Interviewer: A phenylalanine sits amid this site on an ArsR-family DNA-binding transcriptional regulator from Pseudomonadota.

The target reads: MDTRNAAVKLEALGNPTRLALYRALVKAGHGGLSVGECQQRLQIASSTLSFHLKALIHAGLVAQERQSRTLICRANYDVMNALVGFLVDECCVEEQC

The starting 86-residue minibinder reads: SKAEERMLADFARLTEAFLKEQGINKTPEEFLQSDISREILIGLLKYSAENAENPDLKAIATQAYKDGDVEMARALLTDAVILENQ

What meets that ring?

Designer: The binder's E4, M7 and L8 in helix 1, and M72, L76 and D79 in helix 5, gather around it, at target F51. All structures and outcomes here are computed, not measured.

Interviewer: Binder A75 touches target K54 and A55, while D79 touches target F51 and salt-bridges K54. Is the binder improved by A75→Y + D79→E?

Designer: It appears not; predicted binding worsens. No reliable pose emerges, so contacts cannot explain the loss, and this pair alone cannot assign blame.

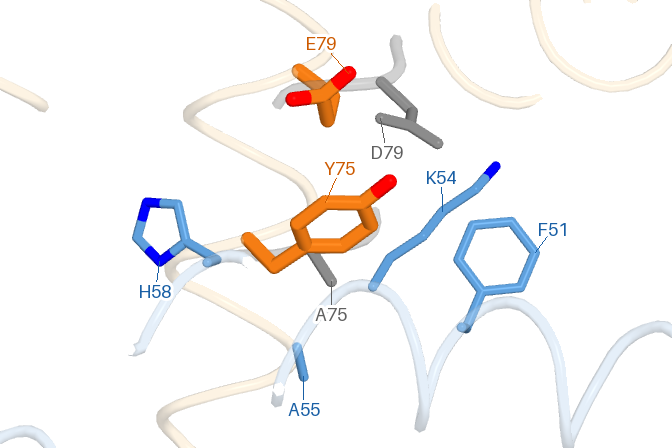
A75→Y + D79→E near target F51, K54, A55 and H58, with old side chains gray, new ones orange and target residues blue. Dashes in these pictures mark polar contacts in a single prediction; only those that persist from model to model count as bonds in the text.

Interviewer: In helix 3, R38 salt-bridges target E11. Where does R38→H land relative to the incumbent, still the starting design?

Designer: On par, by prediction. Histidine makes no lasting target contact, so that bridge seems dispensable. A tie leaves the incumbent in place.

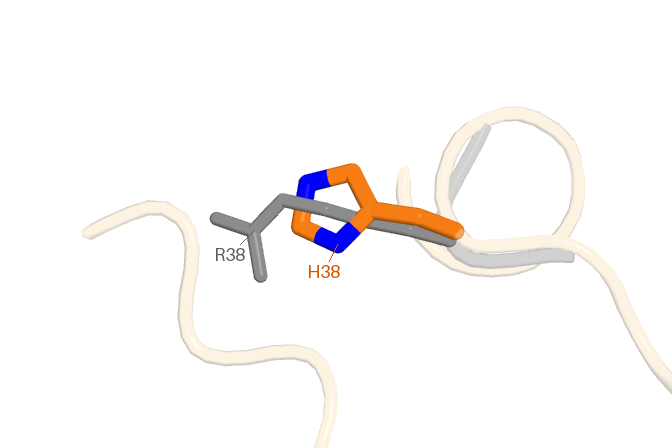
R38→H, with the old binder overlaid on the new pose and no target residue close enough to draw.

Interviewer: Back to D79, against target F51 and K54. Is binding diminished by D79→E alone?

Designer: No; it is predicted to be greatly enhanced, and this becomes the incumbent. Glutamate still touches both residues, but trades the salt bridge for packing and a hydrogen bond with target H58. Its extra methylene probably supplies the reach. Binder D56 and I60 also settle against target S47. This implicates the bulky tyrosine in the earlier pair.

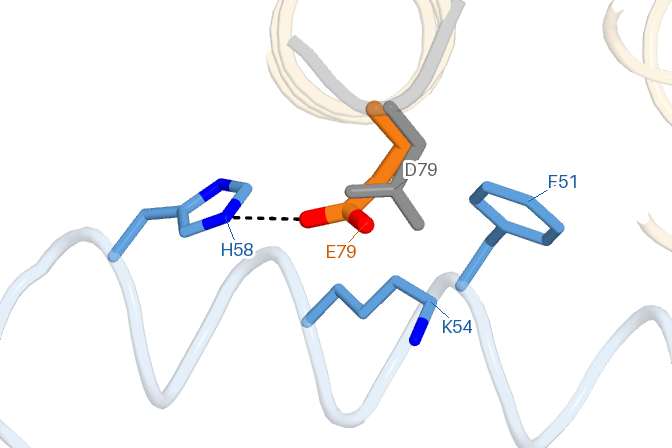
D79→E beside target F51, K54 and H58.

Interviewer: In helix 5, E71 lies against target E11, acid beside acid. Would E71→D tighten or loosen the grip?

Designer: Loosen it sharply, the predictions say. Aspartate touches target A12 and hydrogen-bonds to its backbone, while binder D69 loses its packing against target N15. The like charges remain close, and a shorter side chain may have less freedom to escape the repulsion.

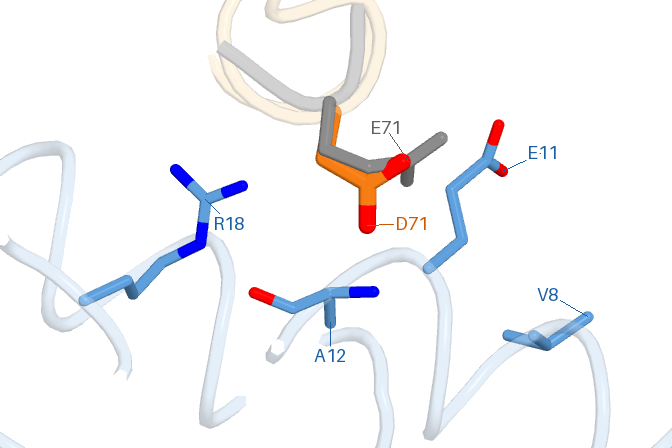
E71→D among target V8, E11, A12 and R18.

Interviewer: Is the binder improved by E71→A, at that same spot beside target E11?

Designer: It appears so in the models, and A71 is kept. Alanine preserves the contact without the charge, which likely relieves repulsion. Target E11 also gains packing from binder V70 and a salt bridge from binder R74.

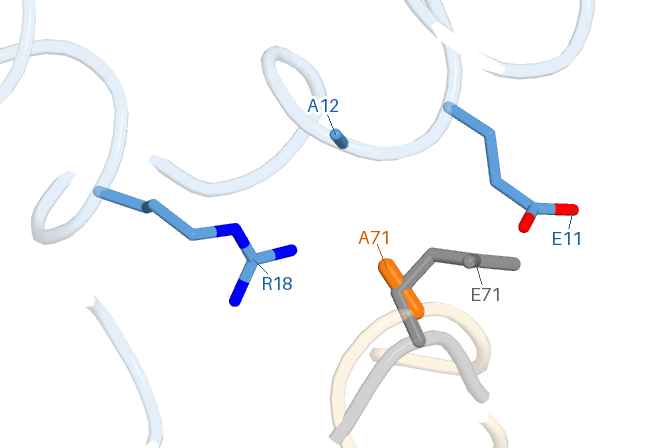
E71→A near target E11, A12 and R18.

Interviewer: E16 in helix 1 has no persistent target contact. Where does E16→R land against the incumbent?

Designer: Level with it, as computed. Arginine finds no partner either, presumably why reversing the charge matters so little.

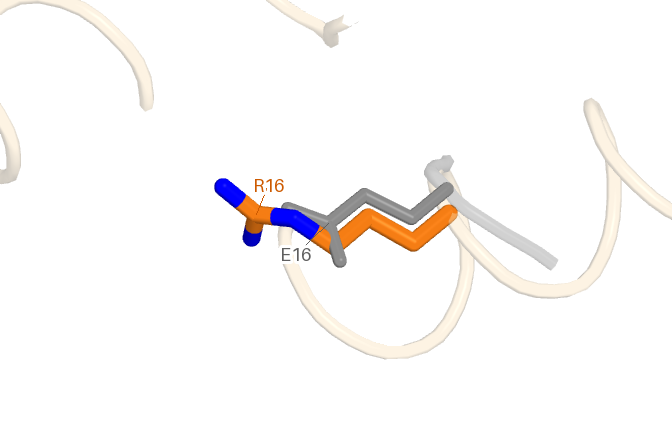
E16→R, with no target residue near enough to show.

Interviewer: Binder M7 rests on target F51, and A75 on target K54 and A55. Is binding diminished in the M7→L + A75→V mutant?

Designer: No; predicted binding is enhanced, and both mutations join the incumbent. Leucine stays on target F51, while valine keeps alanine's partners and adds target H58, though binder I60 leaves target S47. The branched hydrophobic side chains may fit more snugly, but neither can take sole credit.

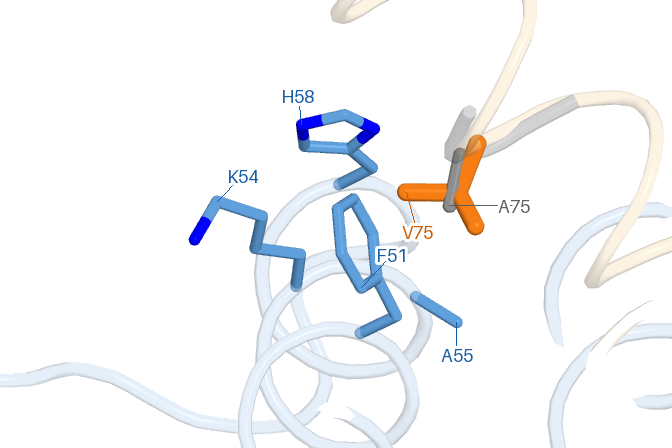
A75→V with target F51, K54, A55 and H58.

Interviewer: D35, in a binder loop, has no regular partner on the target. Would D35→E tighten or loosen the grip?

Designer: Neither, the models suggest. Glutamate only grazes target R4, probably too lightly to help, and binder E4 slips off target F51.

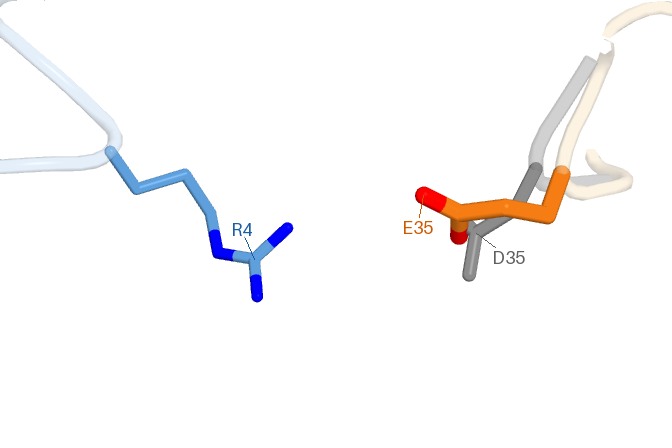
D35→E near target R4.

Interviewer: Binder M72 nestles against target F51 and H52. Is the binder improved by M72→Y?

Designer: It appears not; predicted binding worsens greatly. Tyrosine touches the same pair, but binder D56, I60 and D67 lose their respective contacts with target S47, T48 and N15. The rigid ring may push helix 4 away where flexible methionine fits.

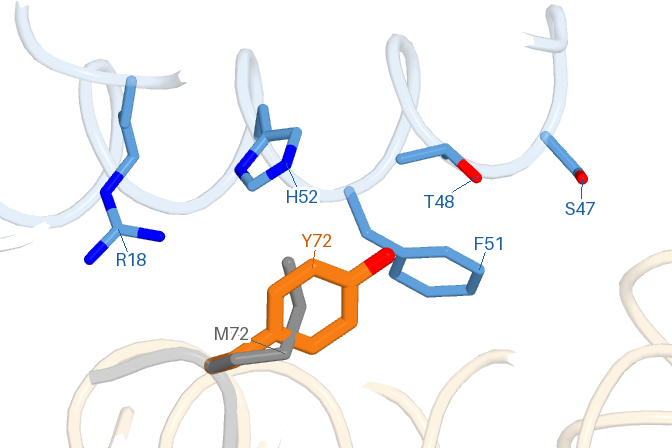
M72→Y among target R18, S47, T48, F51 and H52.

Interviewer: Binder loop residue D69 touches and hydrogen-bonds to target N15, and salt-bridges target R18. Where does D69→L + M72→Q land, also replacing the methionine on target F51 and H52?

Designer: Far below the incumbent in prediction, with no trustworthy pose to inspect. Leucine cannot make those polar bonds, and glutamine is more polar than methionine, so either could be responsible.

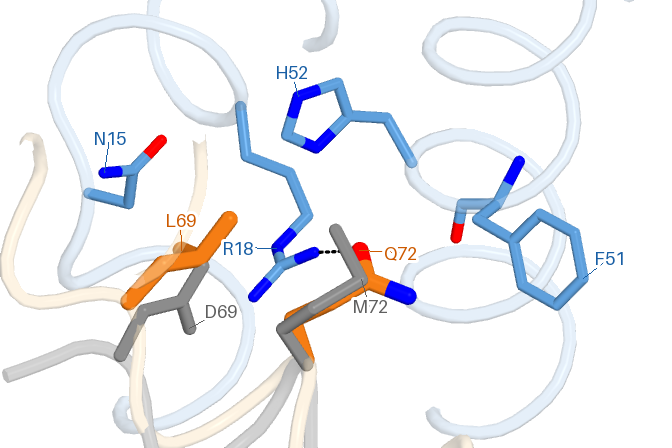
D69→L + M72→Q near target N15, R18, F51 and H52.

Interviewer: D67 in helix 4 hydrogen-bonds to target N15, and V75 touches target K54, A55 and H58. Is binding diminished by D67→E + V75→A?

Designer: No, it is predicted to be undiminished, and the incumbent stays. Glutamate keeps the hydrogen bond, alanine gives up target H58, and binder I60 regains target S47. Valine may therefore be inessential, although the accompanying mutation could mask a cost.

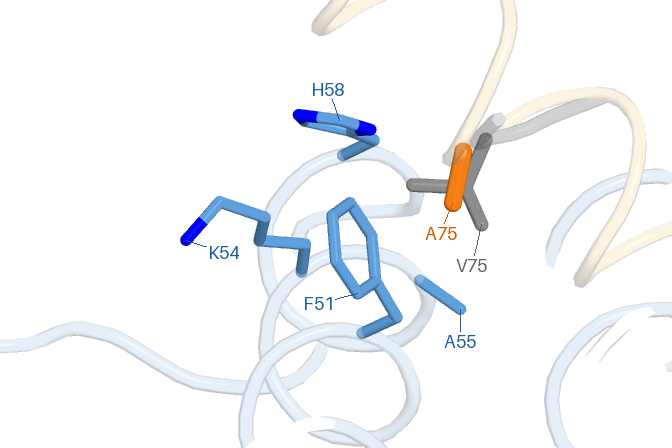
V75→A beside target F51, K54, A55 and H58.

Interviewer: T78 in helix 5 touches target H58, while binder E16 sits outside the interface. Would E16→R + T78→I tighten or loosen the grip?

Designer: Neither is expected. Arginine remains unengaged, and isoleucine meets target H58 as binder E79 stops packing there, perhaps an even trade.

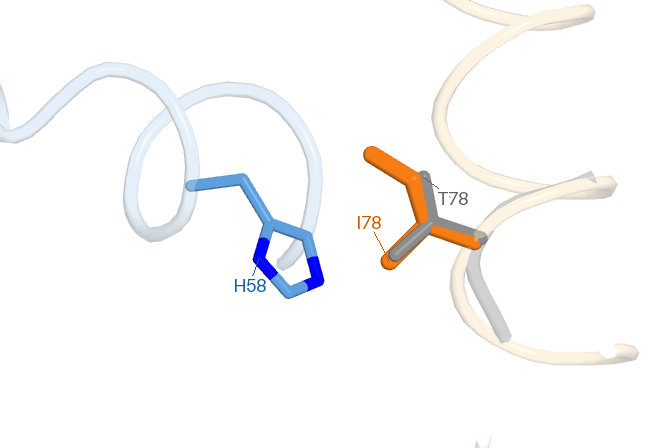
T78→I beside target H58.

Interviewer: L8 in helix 1 leans on target F51. Is the binder improved by L8→F?

Designer: It appears not; modelled binding is much worse. The two rings touch, but binder E4 loses target F51, D56 loses target S47, and I60 shifts from target T48 to F51. The added bulk probably upsets the surrounding fit.

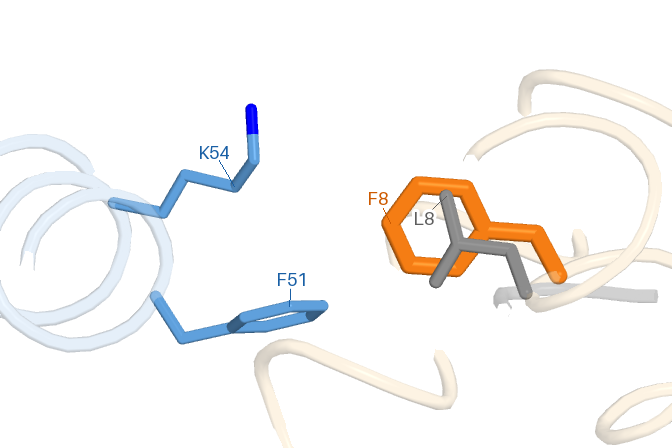
L8→F near target F51 and K54.

Interviewer: With M72 on target F51 and H52, and V75 on target K54, A55 and H58, where does M72→S + V75→E land?

Designer: Far below the incumbent, by prediction. Serine hydrogen-bonds to target R18 and glutamate to target H58, and both touch target F51. Yet serine misses target H52, and binder E4, L7 and L8 all come off the phenylalanine. New polar bonds apparently cannot repay the lost packing, though the mutations' separate effects are unknown.

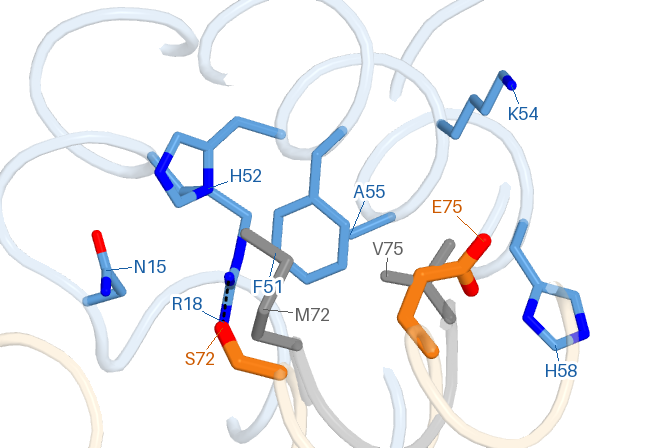
M72→S + V75→E among target R18, F51, H52, K54 and H58.

Interviewer: Is binding diminished by D67→Y, which replaces the aspartate hydrogen-bonded to target N15?

Designer: No, predicted binding holds steady. Tyrosine lies against target P16 instead, while binder Q63 hydrogen-bonds to target N15 and T17, possibly compensating.

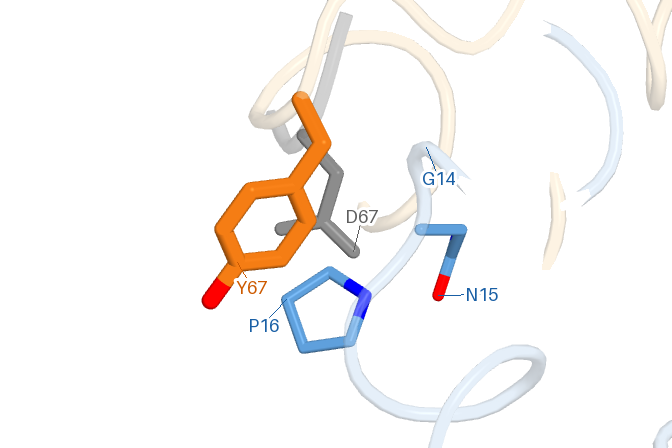
D67→Y near target G14, N15 and P16.

Interviewer: Would D67→Q, at that same contact with target N15, tighten or loosen the grip?

Designer: Likely neither, going by the models. Glutamine preserves the hydrogen bond, suggesting that a negative charge is unnecessary here.

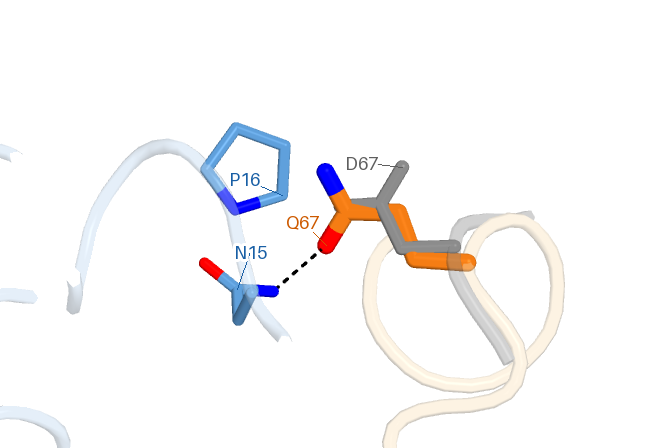
D67→Q beside target N15 and P16.

Interviewer: Is the binder improved by T78→I alone, where threonine touches target H58?

Designer: It appears not; predicted binding is about the same. Isoleucine again touches target H58 while binder E79 loses that packing, so extra hydrophobicity seems to buy nothing.

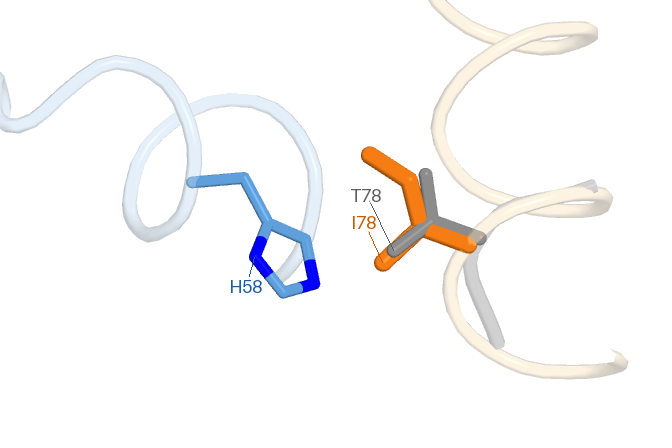
T78→I with target H58.

Interviewer: Which mutant ranks highest overall?

Designer: The one carrying M7→L + E71→A + A75→V + D79→E, predicted to bind far better than the start, with a confidently modelled interface.

Its sequence is: SKAEERLLADFARLTEAFLKEQGINKTPEEFLQSDISREILIGLLKYSAENAENPDLKAIATQAYKDGDVAMARVLLTEAVILENQ

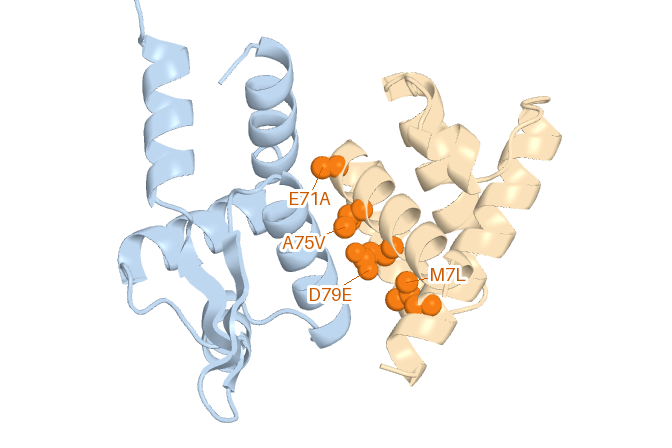
The whole complex, target pale blue and binder pale orange, with side chains that differ from the start as orange spheres.

Interviewer: So what does this target want from a binder?

Designer: The predictions favor nonaromatic hydrophobic side chains around target F51: binder L7, L8, M72 and L76. They favor glutamate at binder position 79, long enough to reach target H58, and a small, uncharged residue at 71, with binder R74 pairing with target E11. Alanine or valine suits binder position 75. Binder D69 links target N15 and R18 and looks worth keeping, though it is never changed alone, while binder positions 16, 35, 38, 67 and 78 tolerate the substitutions tried.

On the binder, the predictions argue against aromatic bulk at 8 and 72, and probably 75, and against an acid at 71. Polar replacements for M72 also look risky, although that evidence comes from paired mutations.